Side-chain changes in a minibinder against MoaD

The target was the bacterial molybdenum cofactor biosynthesis protein MoaD: MKIKYFAYLRDTTHTAAEHYSQPAATIGDLLEVLCQRYGPGFSRWIRTPEGGISTIAIILINGKDIRDGAWVDTPLSPEDEICIFPPVAGG

The starting design was an 86-residue minibinder: GIIMKVLKKLKKEFEKNPGEKNYLKVFREISKFYLKKFDKKLSKKEKKEFKKKMKLVQKILEDMIKDNTNFSSDAIYDIVKRILNQ

Structure prediction before any mutation:
Amino acid sequence: MKIKYFAYLRDTTHTAAEHYSQPAATIGDLLEVLCQRYGPGFSRWIRTPEGGISTIAIILINGKDIRDGAWVDTPLSPEDEICIFPPVAGG
Amino acid sequence: GIIMKVLKKLKKEFEKNPGEKNYLKVFREISKFYLKKFDKKLSKKEKKEFKKKMKLVQKILEDMIKDNTNFSSDAIYDIVKRILNQ
Repeated sequence: MKIKYFAYLRDTTHTAAEHYSQPAATIGDLLEVLCQRYGPGFSRWIRTPEGGISTIAIILINGKDIRDGAWVDTPLSPEDEICIFPPVAGG
Repeated sequence: GIIMKVLKKLKKEFEKNPGEKNYLKVFREISKFYLKKFDKKLSKKEKKEFKKKMKLVQKILEDMIKDNTNFSSDAIYDIVKRILNQ
């Protein structure tokens, strides 16, 4: 899988993109791994205060928004391209 | 309000001339135009919030240009719409 980060997320990942080859059955599983890897500077854009994945972040799998599919339960394939966009700052 | 006016114009202009360089140019021009047009109708807080949204959209479009990303005009419009409506 290829993961692309946009805007403020690049400040925490220190990269525009990465290849991800570890097991992740769903986008939710992948997001949990990324939040643990990159720490609170990244997860504050992605999580709610309760710890779940926030609906205000924009996450696309092959250009399709996960909100138009199964949300965090949307399955992943090894050839998928994931694009992650943060919400508006201060929100 | 300002968001609906901006989005209506952006939809037409993004379809007219596809390409991330054009999307960035058009977004800057249209958002500045309507921000100026709505200056007296918007509170200081509302202007500040709209400018935060403008800044994020511009950063995303700049990143797309830098990375030679080729999203469709519909995908770009949907991303912009989601951000402006936050």

The site on MoaD centred on hydrophobic strand residues F6, I58, L60, C83 and F85, bordered by Y8, charged R10, D65 and R67, and the tail from P86 onward. The binder laid its third and fourth helices across it, along with their connecting loop. All structures and effects here came from computation, not experiment.

The first variant changed E to H at position 49, K to R at 52, Q to E at 58 and I to V at 65. Of these third-helix residues, only K52 reached MoaD, grazing Y8 and the tail. The set was predicted to benefit binding and became the current lead. R52 also brushed target G91, which hardly explained the gain.

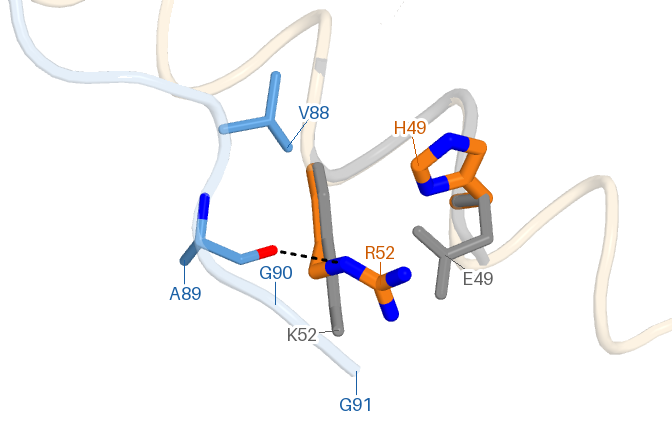
K to R at 52 and E to H at 49 with target V88 to G91, showing old side chains in gray, new ones in orange and target residues in blue. Only one of the repeated predictions is pictured each time, with dashes for its possible hydrogen bonds; the text goes by what most predictions agree on, which may be fewer bonds.

Next came F to K at position 33, K to S at 53, T to D at 69 and A to Q at 75. K53 had touched target V88, and T69 target F6. Predicted binding held, and the lead stayed. D69 formed a salt bridge with target K4, perhaps offsetting the short serine's looser contact.

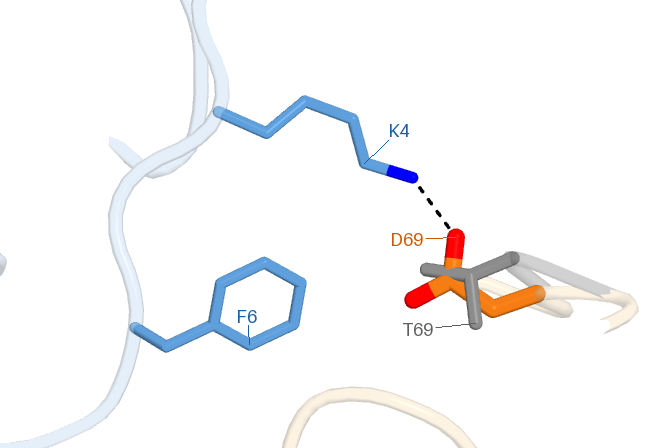
T to D at 69, with target K4 and F6.

In the third helix, L to R at position 56 accompanied I to V at 60 and K to E at 66. L56 had nestled against target Y8 and P86 to V88, and I60 against target F6 and F85. In the model, these seemed strongly unfavorable to binding. R56 reached the target's G90 backbone but left Y8 and both prolines, suggesting that a charged side chain suited this niche poorly.

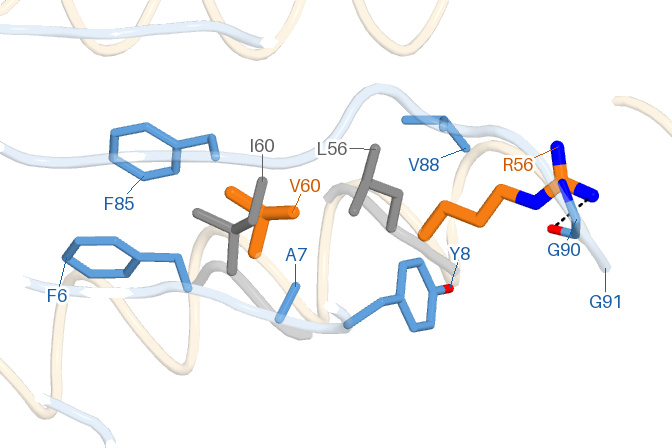
L to R at 56 and I to V at 60, with target F6, Y8, F85, V88 and G90.

Another variant changed R to M at position 52, T to I at 69 and R to N at 82. In the fourth helix, R82 had touched target I58 and paired with D65 near R67. Versus the current lead, it was predicted to bind about equally well and was not kept. M52 met target A89 and G90, while N82 retained only target I58. Losing the salt bridge may have been balanced by relieving repulsion from target R67.

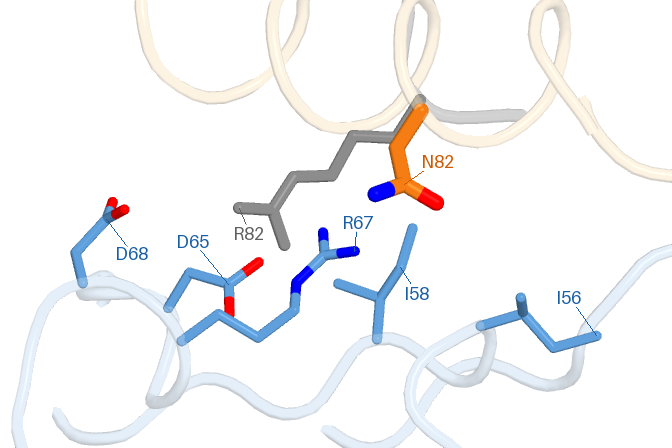
R to N at 82, with target I58, D65 and R67.

R to S at position 52 was then joined by L to Y at 56, D to W at 63 and D to V at 67. The first two sat by MoaD's tail, both aspartates had paired with target R10, and D63 had hydrogen-bonded to the target's A7 backbone. The combination appeared highly detrimental to computed binding. No reliable complex emerged, plausibly because hydrophobic groups could not replace those polar bonds.

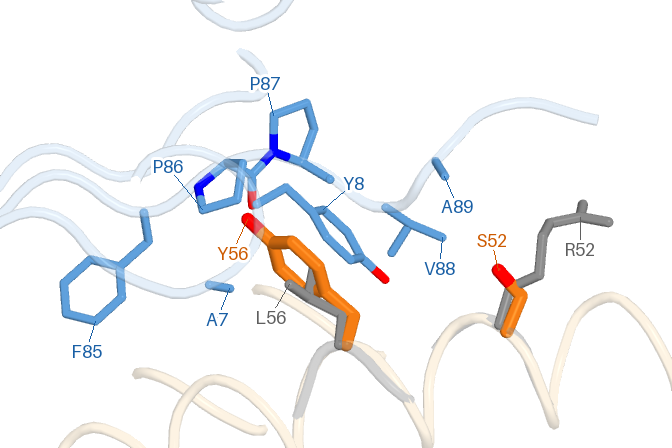
L to Y at 56 and R to S at 52, overlaid on the earlier pose with target Y8 and F85 to A89.

The next changes were M to F at position 64, A to Q at 75 and D to H at 78. Only M64 had made lasting contact, with target F85. They raised predicted affinity, and this variant became the current lead. F64 spanned target F6 and F85, H78 hydrogen-bonded to target D65, and Q75 skimmed target N62 and G63. Aromatic packing and removing an acid near target D65 could both have helped, but neither was isolated.

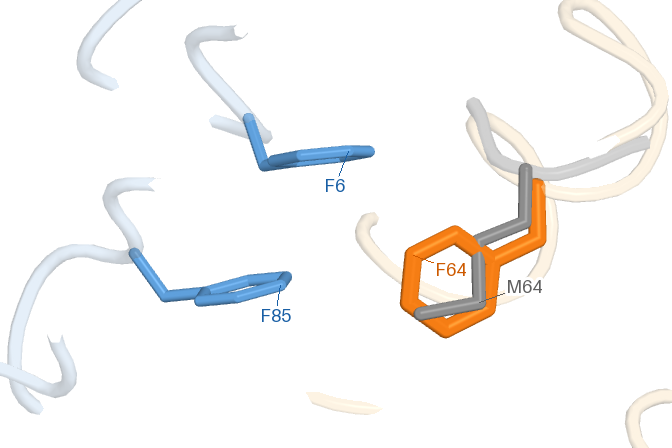
M to F at 64, with target F6 and F85.

Onto this lead went E to K at position 29, K to L at 59 and T to S at 69. Only K59 had been touching MoaD, at A7 and Y8. The changes were predicted to be neutral and were set aside. Leucine kept both contacts, so the lysine's hydrocarbon stem probably mattered more than its charge.

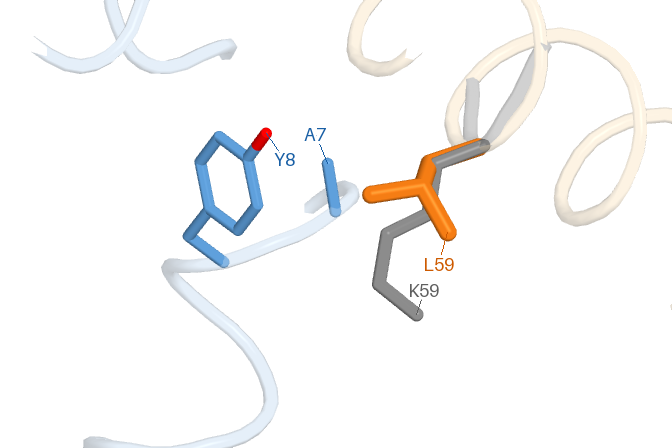
K to L at 59, with target A7 and Y8.

K to G at position 55 came with I to F at 83 and Q to K at 86. K55 had grazed target Y8, I83 had touched target I58, and Q86 had bonded to the backbones of target I56 and V88. Predicted binding worsened sharply. F83 gained contacts, but K86 lost target V88 and L56 lost the tail's prolines. Glycine may also have loosened the third helix.

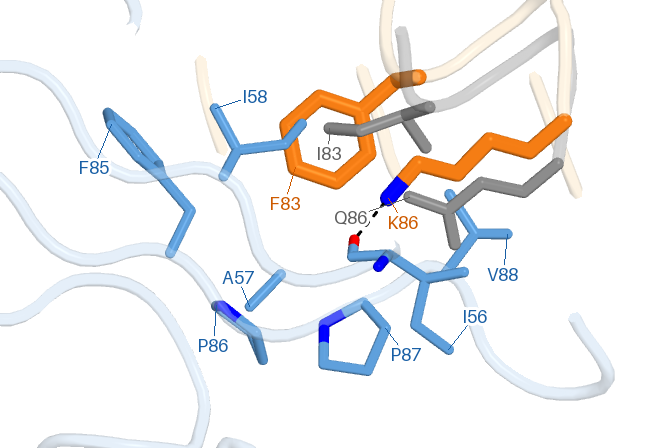
Q to K at 86 and I to F at 83, with target I56, I58, F85 and V88.

A further variant changed K to F at position 53, K to F at 59, D to E at 67 and R to H at 82. The lysines had touched target V88, A7 and Y8, and D67 target R10. In this lead, R82 also bonded to the target's backbone from T55 to A57. The set seemed very unfavorable to modelled binding. The binder could not be placed reliably, leaving the cause unresolved.

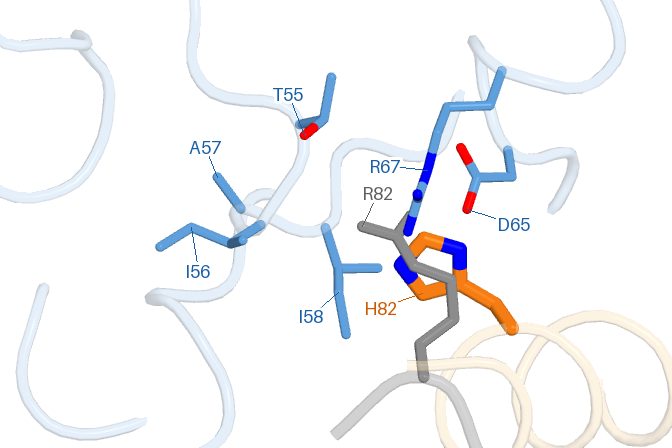
R to H at 82, with target T55 to I58, D65 and R67.

Then came L to Y at position 56, I to W at 60 and I to M at 79. L56 had lain between target Y8 and the tail, and both isoleucines against target F85. This variant was predicted to bind far worse than the lead. The replacements made additional contacts, but H78 lost target D65 and I83 lost target I58, as though extra bulk had displaced the fourth helix.

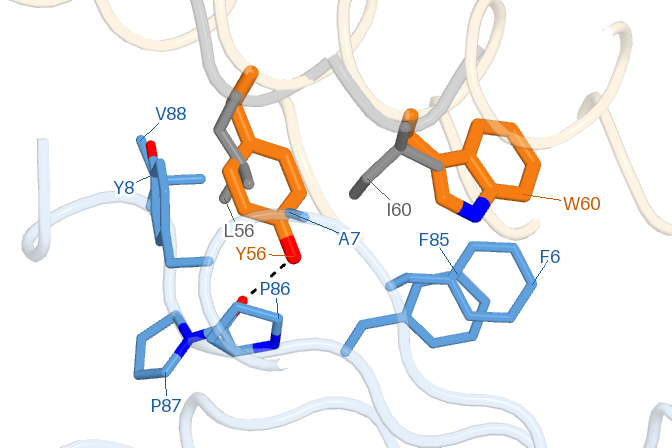
L to Y at 56 and I to W at 60, with target F6, Y8, F85 and P86.

I to M at position 60 was combined with D to A at 67, F to L at 71 and R to N at 82. Their target partners had included F85, R10, L60 and D65, respectively. The changes appeared severely detrimental to predicted binding. There was no trustworthy pose to inspect, though removing salt bridges on both helices was a plausible cause.

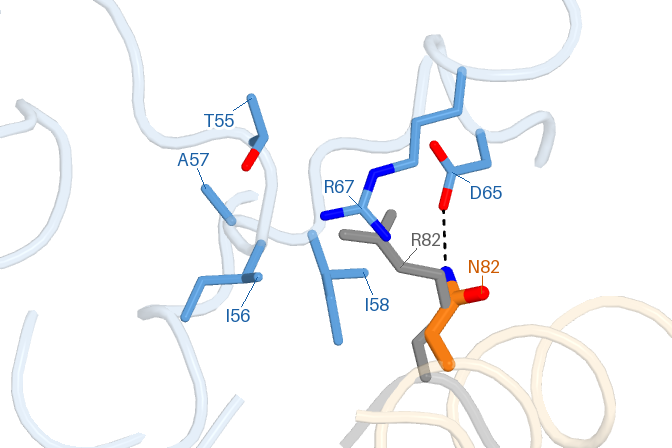
R to N at 82, with target T55 to I58, D65 and R67.

The following variant changed I to L at position 60, F back to M at 64 and R to L at 82. The first two had covered target F85, and R82 had bonded to target D65 and nearby backbone. Against the lead, it lowered predicted affinity. L60 and M64 both met target F6 and F85, while L82 kept only target I58. The lost polar bonds or the missing ring could have been responsible.

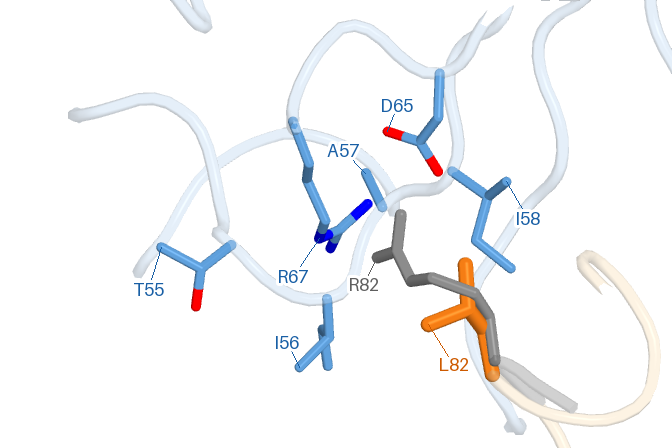
R to L at 82, with target T55 to I58 and D65.

D to Y at position 67 accompanied Q to H at 75 and Q to W at 86. D67 had paired with target R10, Q75 had skimmed target G63, and Q86 had linked target I56 and V88. The set was predicted to harm binding greatly. Y67 found the backbones of target Y5 and A16, and W86 still lay against the tail, but these apparently could not replace the salt bridge and the glutamine's hydrogen bonds.

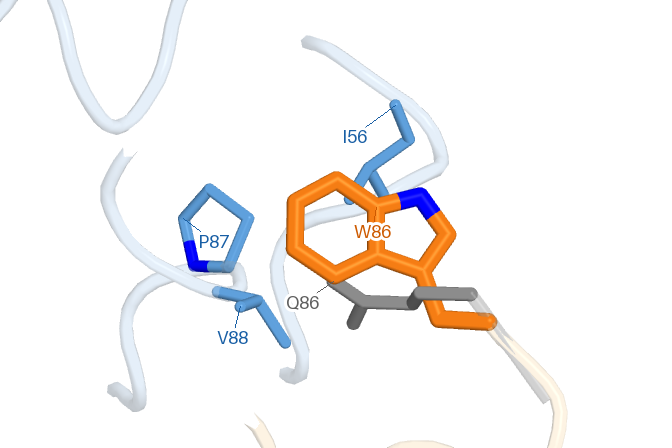
Q to W at 86, with target I56, P87 and V88.

Next were R to K at position 52, I to E at 60 and D to R at 63, previously beside the target's tail, F85 and R10, respectively. Computed binding deteriorated steeply, with no dependable pose. Likely liabilities were an acid against a hydrophobic surface and an arginine facing target R10.

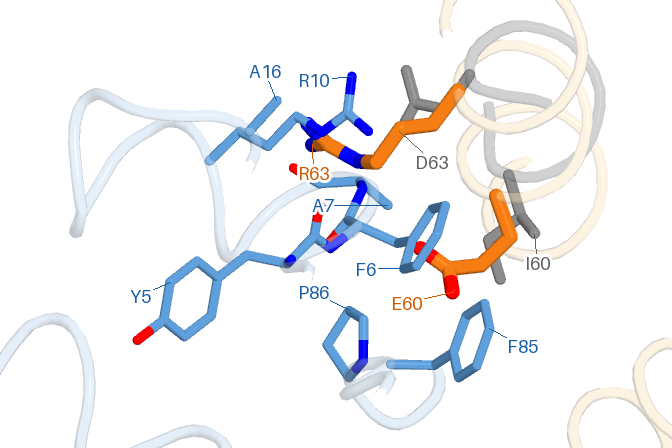
D to R at 63 and I to E at 60, overlaid on the earlier pose with target F6, A7, R10 and F85.

Another set changed D to Y at position 63, F to W at 64, I to V at 79 and R to Y at 82. D63 and R82 had made salt bridges, while F64 and I79 had covered target F85. It seemed strongly unfavorable to predicted binding. No convincing complex formed, perhaps because large rings crowded the interface while displacing charged partners.

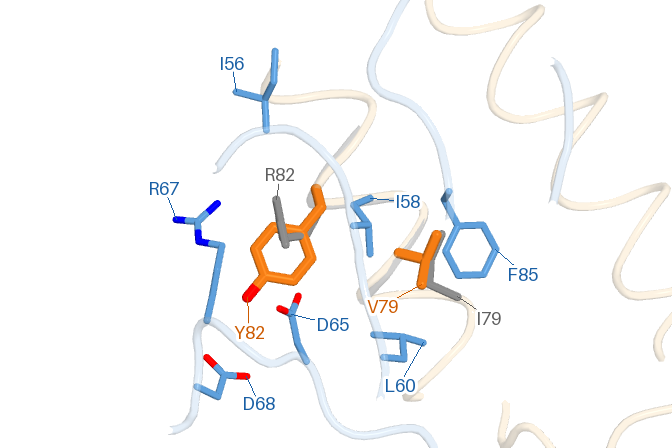
R to Y at 82 and I to V at 79, overlaid on the earlier pose with target I58, L60, D65 and F85.

K to Y at position 53 came with K to R at 59 and I to L at 79. The lysines had touched target V88, A7 and Y8, and I79 target L60 and F85. Versus the lead, the variant was expected to bind much worse. R59 gained a salt bridge with target D11, but L79 traded target L60 for I58, and H78 lost target D65. Isoleucine's branching may have helped seat the fourth helix.

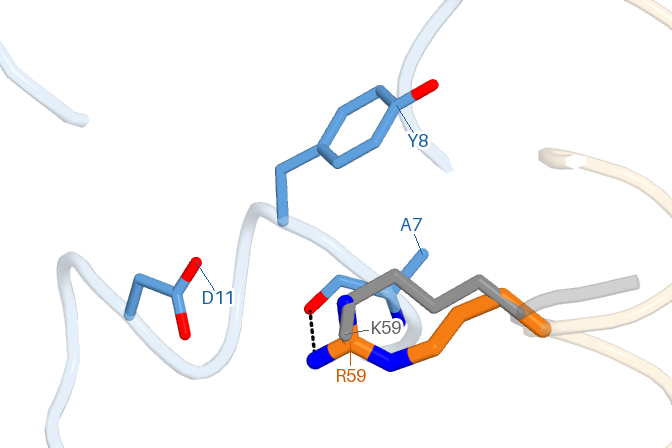
K to R at 59, with target A7, Y8 and D11.

R to M at position 52 was combined with D to E at 67 and Q to V at 86. R52 and Q86 had met MoaD's tail, and D67 its R10. The changes lowered predicted affinity. M52 rested against target V88 and A89, and E67 kept the salt bridge, so suspicion fell on V86, which lacked the glutamine's hydrogen bonds.

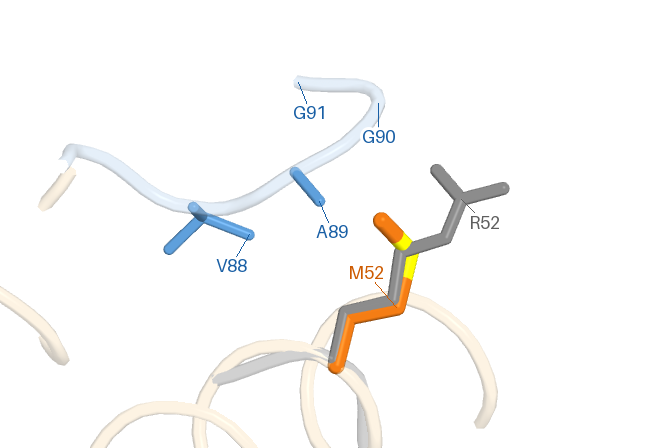
R to M at 52, with target V88 to G91.

The best design overall carried H49, R52, E58 and V65 from the first variant, and F64, Q75 and H78 from the sixth: GIIMKVLKKLKKEFEKNPGEKNYLKVFREISKFYLKKFDKKLSKKEKKHFKRKMKLVEKILEDFVKDNTNFSSDQIYHIVKRILNQ

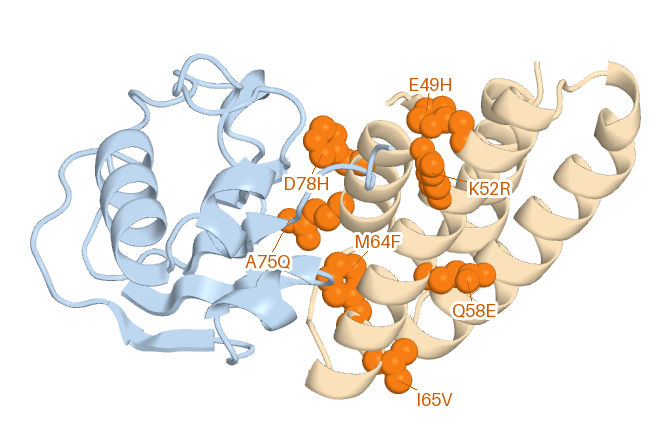
The final complex, with MoaD in pale blue, the binder in pale orange and side chains differing from the start as orange spheres.

The predictions favored a closely fitted hydrophobic centre, with binder L56 between target Y8 and the tail, I60, F64 and I79 around target F85, F71 against target L60 and C83, and I83 against target I58. Around it they favored acids at binder positions 63 and 67 for target R10, H78 and R82 for target D65, and Q86 for the target's backbone. Binder positions 52, 59 and 69 tolerated some variety. Because changes came in groups, individual preferences remained inferences, but the predictions argued against charge or extra bulk at 56 and 60, reshaping 79, and giving up the polar bonds at 63, 67 and 86, even for additional contacts.